# Shaping an antibody Fv against an HxlR-family regulator

An aspartate on a loop is the most distinctive residue of this site, approached by both chains of the starting antibody Fv. It belongs to the target, an HxlR-family transcriptional regulator from Bacillota. Nothing here is measured in the laboratory: structures and binding effects alike are computational predictions.

Target sequence: MGKIKTSYICSLGLTIDLIGGKWKLVILWYLIDNTKRFTELRRLIPTITQKILTEQLRELEVSHIISRKVYPTVPPKVEYSLTSYGESLIPIINSLCDWTESYAEENNITL

Starting Fv: VH: QVQLQQSGAELVRPGTSVKISCKASGYTLTSGQIGWVKQRPGHGLEWIGDIYVRIGQTNYNEKFKGKATLTADTSSSTAYMQLSSLTSEDSAVYFCATTFRRPKYWGQGTTLTVSS VL: DIQMTQSSSSFSVSLGDRTTITCKASEDIYNNLAWFQQKPGNAPRLLISGATFLRTGVPSRFSGSGSGKDYTLSITSLQTEDVATYYCQQYNRRPVTFGGGTKLEIK

Here is the predicted structure of the unmutated complex.
Amino acid sequence: MGKIKTSYICSLGLTIDLIGGKWKLVILWYLIDNTKRFTELRRLIPTITQKILTEQLRELEVSHIISRKVYPTVPPKVEYSLTSYGESLIPIINSLCDWTESYAEENNITL
Amino acid sequence: QVQLQQSGAELVRPGTSVKISCKASGYTLTSGQIGWVKQRPGHGLEWIGDIYVRIGQTNYNEKFKGKATLTADTSSSTAYMQLSSLTSEDSAVYFCATTFRRPKYWGQGTTLTVSS
Amino acid sequence: DIQMTQSSSSFSVSLGDRTTITCKASEDIYNNLAWFQQKPGNAPRLLISGATFLRTGVPSRFSGSGSGKDYTLSITSLQTEDVATYYCQQYNRRPVTFGGGTKLEIK
Repeated sequence: MGKIKTSYICSLGLTIDLIGGKWKLVILWYLIDNTKRFTELRRLIPTITQKILTEQLRELEVSHIISRKVYPTVPPKVEYSLTSYGESLIPIINSLCDWTESYAEENNITL
Repeated sequence: QVQLQQSGAELVRPGTSVKISCKASGYTLTSGQIGWVKQRPGHGLEWIGDIYVRIGQTNYNEKFKGKATLTADTSSSTAYMQLSSLTSEDSAVYFCATTFRRPKYWGQGTTLTVSS
Repeated sequence: DIQMTQSSSSFSVSLGDRTTITCKASEDIYNNLAWFQQKPGNAPRLLISGATFLRTGVPSRFSGSGSGKDYTLSITSLQTEDVATYYCQQYNRRPVTFGGGTKLEIK
């Protein structure tokens, strides 16, 4: 569940629980463009463990930000994509990237 | 220090295929995308598609499906675009770029001329 | 597809003048807009991202503004090196699309 509460002091507290932490924004960033399979996300984020990726995807799914689709093939094909809620984050994620790239340039951080 | 170096100009006959390369230096393709853009006089800039190099996943503008095929070779840090069944409408300058959203780094462009 | 319209294909302006270039989207793009400068024979150069973020190395006489569907690139005190064609790009959703371009000329 990612521990979504029924009340928050400020909206950013909810934001952190929904999409905060080390991994969720990176996962969402890769899903902006298209559906990805679990193994594709693992290869795009090589520092994440399989256990952690599973947990992060489950939390995002429970929060209705992503959807998980299972195809009954052999082996089973599992795909992740943004929901309508998740798609509403696209402009926000793009704007965060724009701000961060400007910050990195001013501070000599290689992206 | 990021540089994208494209293969040279091409003069080809209609109905043939061509493969344009885009070699990255000072940039690791493993976590990024390479995007491709067509520029023709009177038609401005058109996004063709992009490729996530590490996983080989491609996205195409519907206008270019069946025309363009995007591939990449991580070991040589090179992305490729193959254009097939060439016509005079394919005569243009083609650019590669780092990603497709507001790309900061662009290749120098590859002029393709498709003539009789 | 999101259509990007630059209503003027060219402007003639005097050195030192202020110039504005406009770009209109067919739907809200939430400031997911970039401005590019292109000189003949060269690749486009990114000037501004996120509608307003001036990229490093771009002169401060360039600025971006706007919201919703309507966006503007401003150049204060036009210089000779600013003669170029200017394109906007929306990246709010695929396919990403460009405006038709606006060519600046010196009078």

Numbering runs sequentially along each chain, without an antibody numbering scheme. The aspartate is target D33. VH covers its loop and reaches target R43 and L44, while VL and CDR-H3 face a helical stretch carrying target P91, N94 and the acidic D98, E101 and E105. Each candidate is built on and compared with the current lead, initially the starting Fv.

## 1. VH Y52L and VL Y91M

VH Y52 in CDR-H2 lies against target Y30, D33 and K36 and hydrogen-bonds to D33. VL Y91 in CDR-L3 rests on target N94 and D98, hydrogen-bonding to D98. The predicted outcome for binding is no change, so the lead stays.

The leucine settles against target Y30 and L44, while the methionine only grazes N94. Neither tyrosine's hydrogen bond seems indispensable, perhaps because other residues also engage those aspartates.

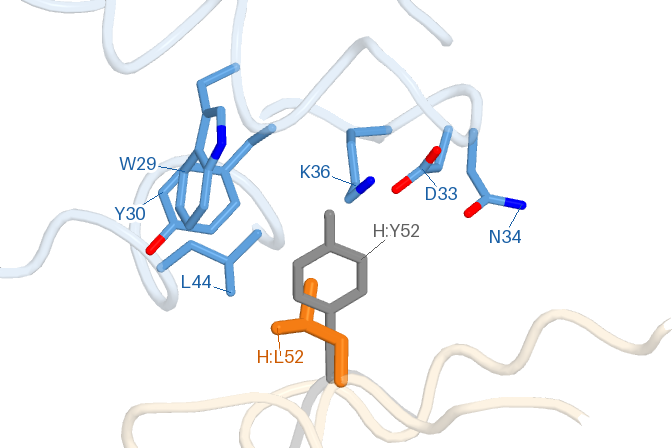
VH Y52L near target Y30, D33, K36 and L44, with the old side chain gray, the new one orange and target residues blue. Dashes in these pictures mark polar contacts in a single prediction; the discussion ignores those that don't recur across predictions.

## 2. VH R102Y and VL Y30N

VH R102 in CDR-H3 forms salt bridges with target D98 and E101, and VL Y30 in CDR-L1 covers target P91. Predicted affinity is unaltered.

The new tyrosine hardly reaches D98, and the asparagine has no lasting contact. Exposed salt bridges often contribute little because water competes for the charges, which may apply here.

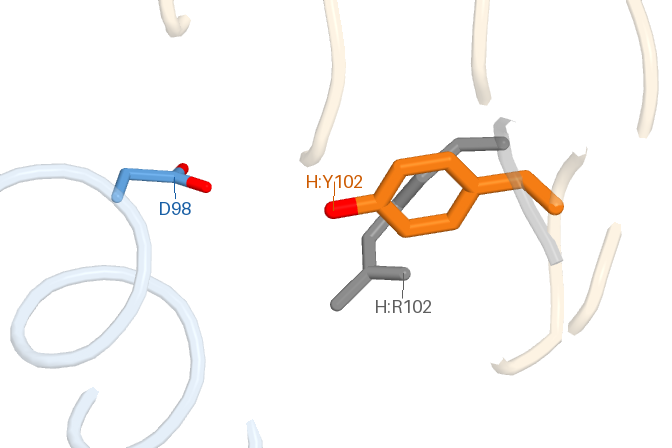
VH R102Y near target D98, with the old binder overlaid on the new pose.

## 3. VH R101L and R102A

Both CDR-H3 arginines are replaced. VH R101 pairs with target D33 and hydrogen-bonds to N94, while VH R102 pairs with target D98 and E101. This candidate is modelled to bind far more loosely and is dropped.

No reliable pose emerges. Removing both positive charges opposite an acidic surface may be too much, though neither substitution is isolated.

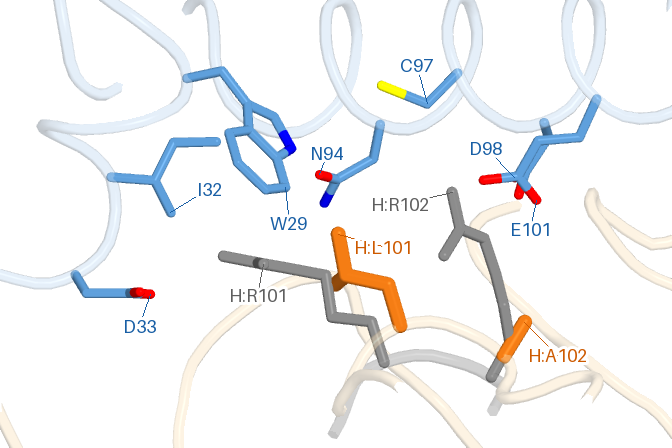
VH R101L and R102A among target D33, N94, D98 and E101.

## 4. VH R101P with VL S49E and Y91F

VH R101 bridges target D33 and N94, framework residue VL S49 brushes target D98, and VL Y91 hydrogen-bonds to that same aspartate. The computed outcome for binding is a large decline, and the lead stays.

The pose is too uncertain to read. Proline could distort CDR-H3, and glutamate could repel D98, but the blame cannot be divided.

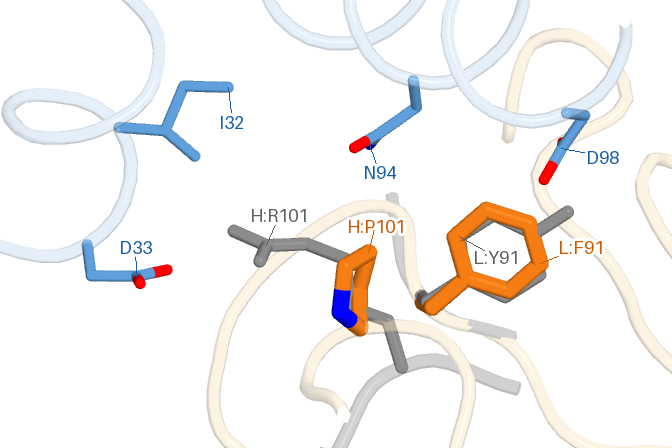
VH R101P and VL Y91F near target D33, N94 and D98, with the variant overlaid on the earlier pose.

## 5. VH T30P and R102A

VH T30 in CDR-H1 has no stable contact, whereas VH R102 pairs with target D98 and E101. Expected affinity is unaltered.

Neither new residue holds the target. Since alanine is tolerated here, R102A alone probably does not account for candidate 3.

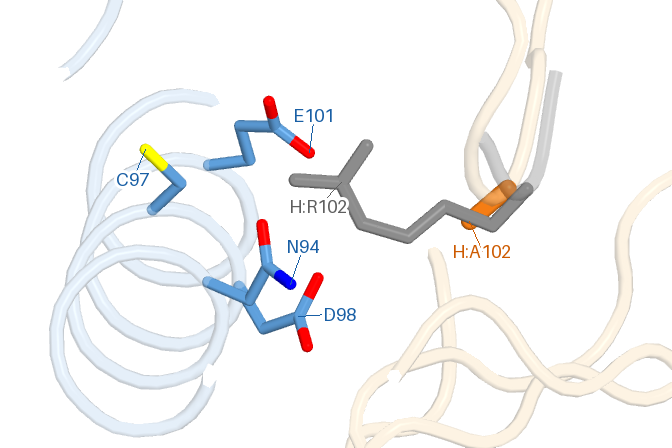
VH R102A near target D98 and E101.

## 6. VH T58V with VL Y30I and Y91F

VH T58 in CDR-H2 has no lasting contact, VL Y30 covers target P91, and VL Y91 hydrogen-bonds to target D98. The Fv is predicted to bind much like the current lead.

The valine stays clear of the target, and the isoleucine still covers P91. Phenylalanine lacks the hydroxyl for D98, but VL S49 and R55 now engage that aspartate, possibly compensating.

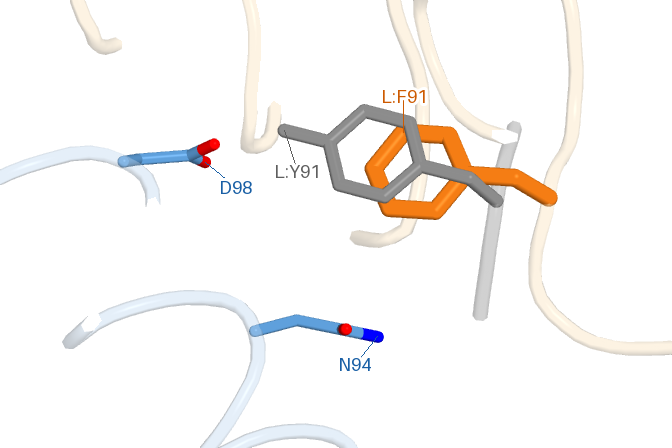
VL Y91F beside target N94 and D98.

## 7. VH T30S and VL F53K

VH T30 makes no stable contact, while VL F53 in CDR-L2 lies against target D98 and W99. The modelled outcome for binding is no change.

The serine finds no partner, and the lysine merely skims target W99 and S102 without pairing with D98. The aromatic contact appears replaceable.

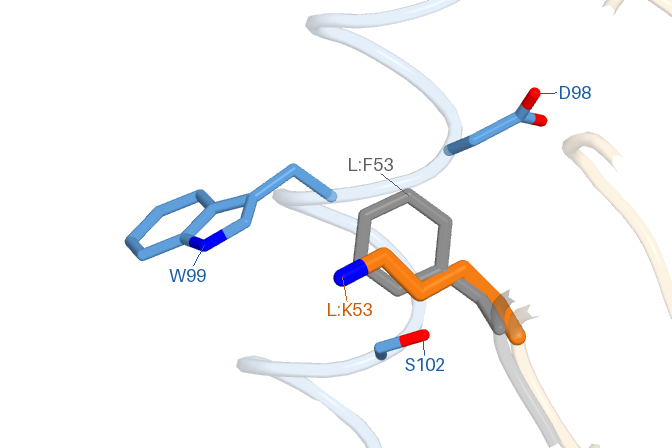
VL F53K near target D98, W99 and S102.

## 8. VH R102S and VL N92Y

VH R102 pairs with target D98 and E101, and VL N92 in CDR-L3 just reaches target I90 and P91. Computed affinity is unaltered.

The serine gives up the salt bridges, while the tyrosine leans on P91. Aromatic rings suit proline, but any benefit is either small or offset.

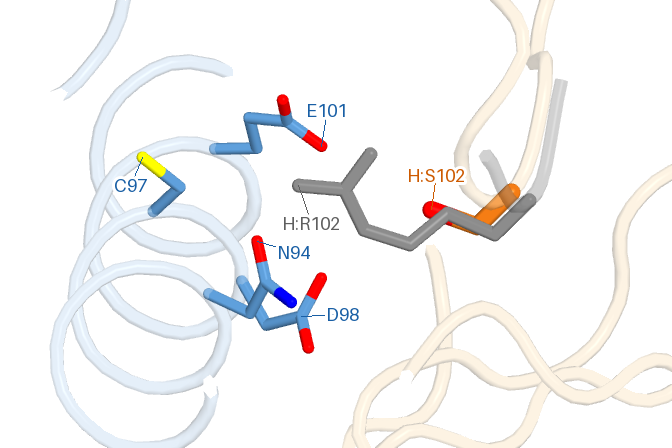
VH R102S near target D98 and E101.

## 9. VH I55D and VL R55K

VH I55 in CDR-H2 nestles among target K36, E40, R43 and L44. VL R55 in CDR-L2 pairs with target E101 and E105. Binding is predicted to be about as tight as before.

The aspartate loses that packing and sits near the like-charged E40, while the lysine keeps only the E105 bridge. A new hydrogen bond from VH Q57 to target E40 may help, but the contacts do not really explain the tolerance.

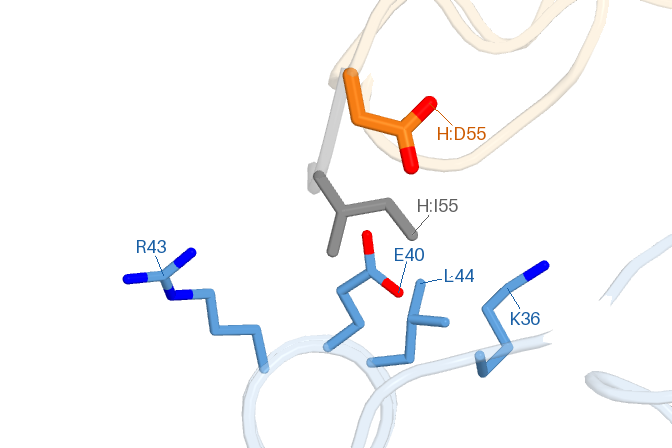
VH I55D among target K36, E40, R43 and L44.

## 10. VH R54Y with VL N32H and R55L

VH R54 in CDR-H2 lies on target R43 and L44 and hydrogen-bonds with R43. VL N32 in CDR-L1 hydrogen-bonds to target N94, and VL R55 pairs with target E101 and E105. The expected outcome for binding is no change.

The tyrosine retains a backbone hydrogen bond to R43, and the leucine forfeits the salt bridges. The histidine hydrogen-bonds to target S95 and the P91 backbone, so gains and losses may cancel.

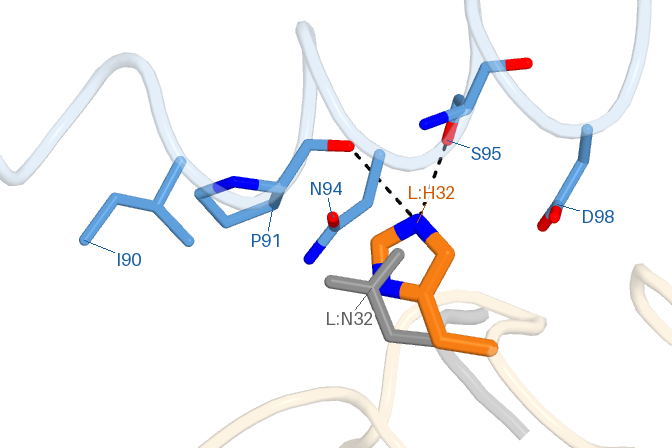
VL N32H near target P91, N94 and S95.

## 11. VH Q57E and N59Q

In CDR-H2, VH Q57 hydrogen-bonds to target K36 and the T35 backbone, and VH N59 to target N34. Modelled affinity is unaltered.

The glutamate forms a salt bridge with K36 and hydrogen-bonds to N34, while the glutamine rests on N34. This looks like an even exchange of polar contacts.

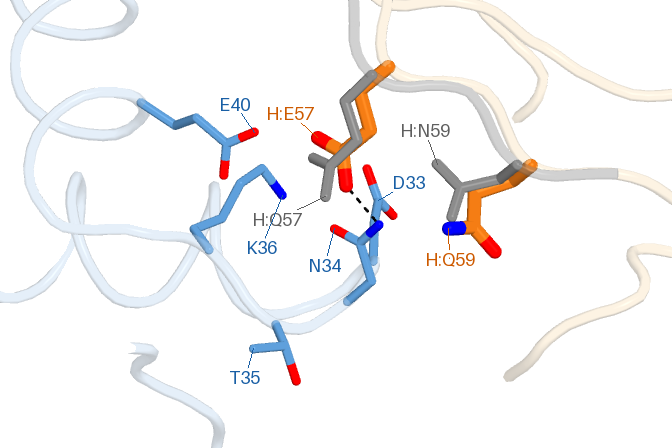
VH Q57E and N59Q beside target N34, T35 and K36.

## 12. VH Q57D and R102K

VH Q57 touches target N34, T35 and K36, while VH R102 pairs with target D98 and E101. The candidate is expected to bind much as the current lead does.

The lysine preserves both pairings. The aspartate bridges to K36 but also approaches target E40, so neither acid tried here offers an evident advantage.

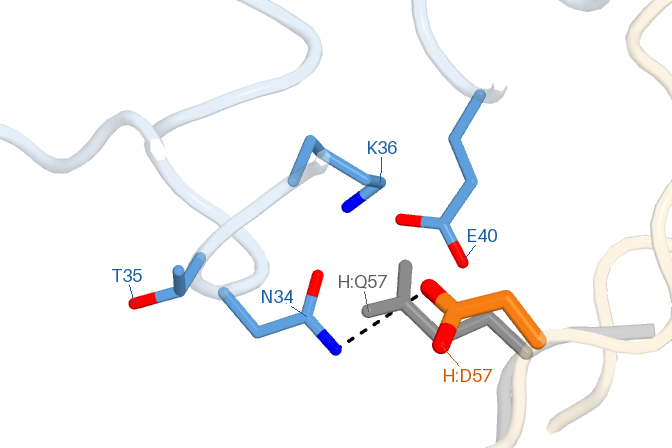
VH Q57D near target N34, K36 and E40.

## 13. VH S31T and R101H

VH S31 in CDR-H1 hydrogen-bonds through its backbone to target Y30, and VH R101 engages target D33 and N94. The predicted outcome for binding is no change.

The threonine only brushes target Y30 and L44, and the histidine moves against target W29. Ring packing may stand in for the lost polar contacts, suggesting that arginine is not required here.

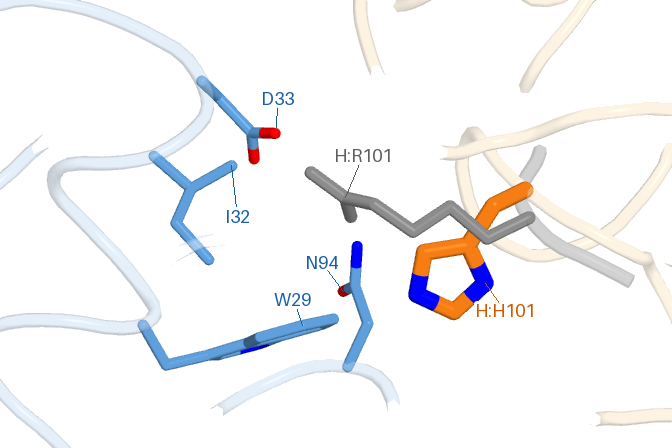
VH R101H near target W29, D33 and N94.

## 14. VH Q33M with VL N32K and R94V

VH Q33 in CDR-H1 hydrogen-bonds to target D33, and VL R94 in CDR-L3 forms a salt bridge with it. VL N32 hydrogen-bonds to target N94. Predicted affinity is compromised, and the candidate is discarded.

No dependable pose is found. Surrounding D33 with nonpolar replacements could leave its charge poorly satisfied, although the lysine may also be responsible.

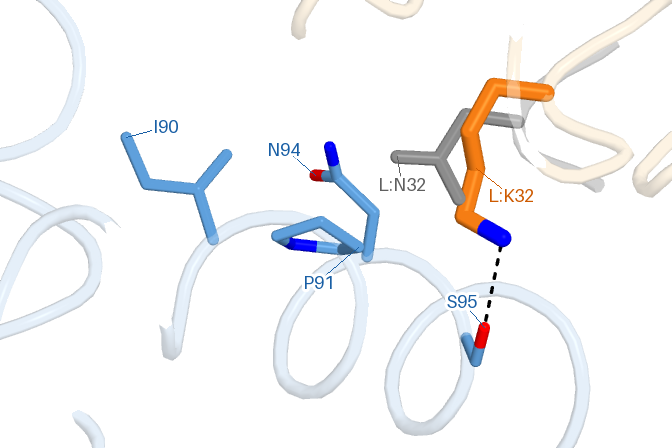
VL N32K near target P91, N94 and S95.

## 15. VH F100H and R101L

In CDR-H3, VH F100 rests on target D33, and VH R101 engages target D33 and N94. This Fv is modelled to bind more tightly and becomes the current lead.

The histidine lies against target W29, while the leucine lightly touches target I32, D33 and N94. The new ring contact may help, though a similar one brings no gain in candidate 13. R101L also appears in candidate 3, so its effect probably depends on its neighbours: here VH R102 remains.

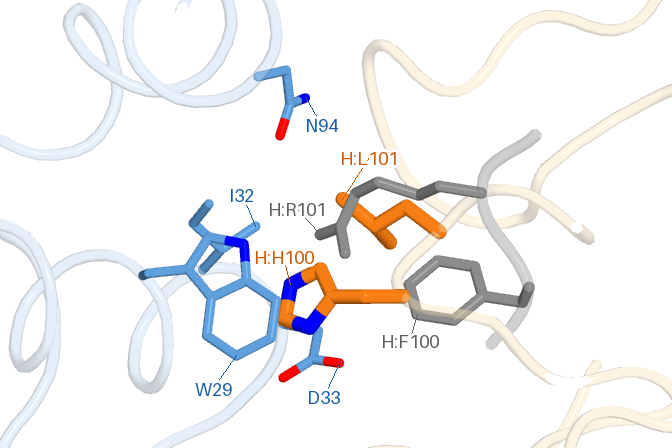
VH F100H and R101L near target W29, I32, D33 and N94.

## 16. VL G50A and Y91R

In the new lead, VL G50 in CDR-L2 grazes target D98, while VL Y91 packs against and hydrogen-bonds with target N94 and D98. The computed outcome for binding is a decline, so the lead stays.

The alanine presses against D98 and the arginine forms a salt bridge with it, but the tyrosine's packing disappears, as does the hydrogen bond from VL T56's side chain to target E105. Crowding around D98 is one possible cause. An added salt bridge is evidently no guarantee.

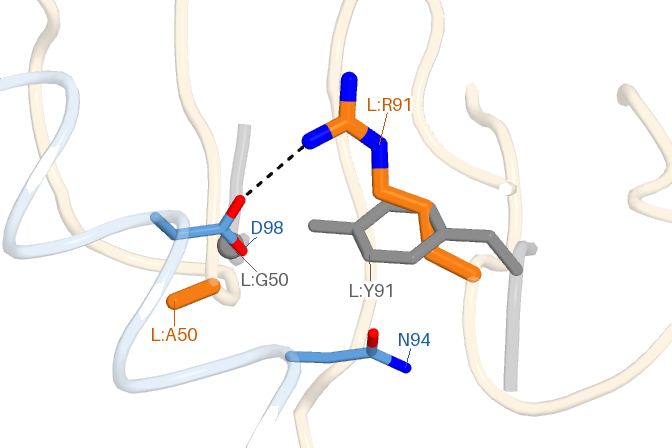
VL G50A and Y91R beside target N94 and D98.

## 17. VH T30P and R54D

VH T30 now brushes target L44, and VH R54 lies on and hydrogen-bonds with target R43. Expected affinity is improved, and both substitutions are carried forward.

The proline skims target P46, and the aspartate keeps a backbone hydrogen bond to R43 without forming a salt bridge. A negative charge may suit the vicinity of R43, and proline may stiffen CDR-H1, but the contacts do not explain the gain.

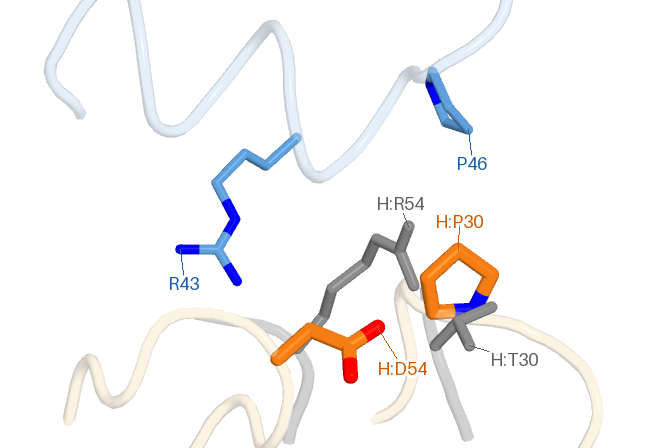
VH T30P and R54D near target R43 and P46.

## 18. VH Q33K with VL N92L and V96L

VH Q33 hydrogen-bonds to target D33. In CDR-L3, VL N92 just reaches target I90 and P91, and VL V96 has no stable contact. The candidate is predicted to bind more tightly and takes the lead.

The lysine forms a salt bridge with D33, plausibly replacing the one lost with VH R101. VL L92 settles on P91, while VL L96 stays off the target. None of these substitutions is tested alone, so they share the credit.

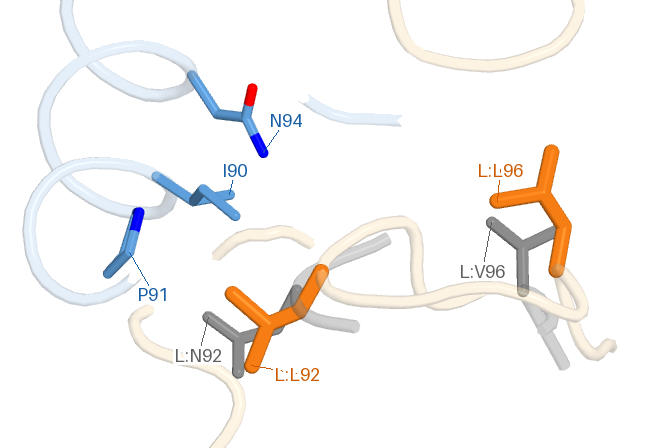
VL N92L and V96L, shown with target I90, P91 and N94.

## The resulting Fv

Candidate 18 is the best overall, carrying VH T30P, Q33K, R54D, F100H and R101L with VL N92L and V96L. It is predicted to bind far better than the starting Fv, with moderate confidence in the modelled interface.

Final sequence: VH: QVQLQQSGAELVRPGTSVKISCKASGYTLPSGKIGWVKQRPGHGLEWIGDIYVDIGQTNYNEKFKGKATLTADTSSSTAYMQLSSLTSEDSAVYFCATTHLRPKYWGQGTTLTVSS VL: DIQMTQSSSSFSVSLGDRTTITCKASEDIYNNLAWFQQKPGNAPRLLISGATFLRTGVPSRFSGSGSGKDYTLSITSLQTEDVATYYCQQYLRRPLTFGGGTKLEIK

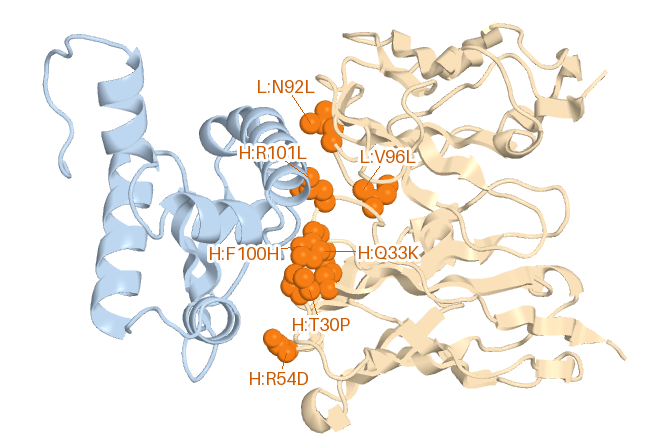
The final complex, with the target pale blue, the binder pale orange and side chains that differ from the start as orange spheres.

## What this target wants

The predictions favor positive and hydrogen-bonding partners around target D33, supplied by VH K33, VH Y52 and VL R94. They favor histidine at VH 100 against target W29, together with leucine at VH 101 against target N94 and C97. Nonpolar cover from VL Y30 and L92 suits target P91, and aspartate at VH 54, introduced with proline at VH 30, suits the edge near target R43. Because these gains come in groups, individual preferences remain inferences.

VL Y91, VL R55 and VH R102 hold the acidic helix, while VH I55 and Q57 flank target K36. Each can be replaced in some setting without predicted loss.

The combinations to avoid are those that remove both CDR-H3 arginines, pair proline at VH 101 with glutamate at VL 49, strip polar partners from target D33 alongside VL N32K, or put VL A50 and R91 together against target D98.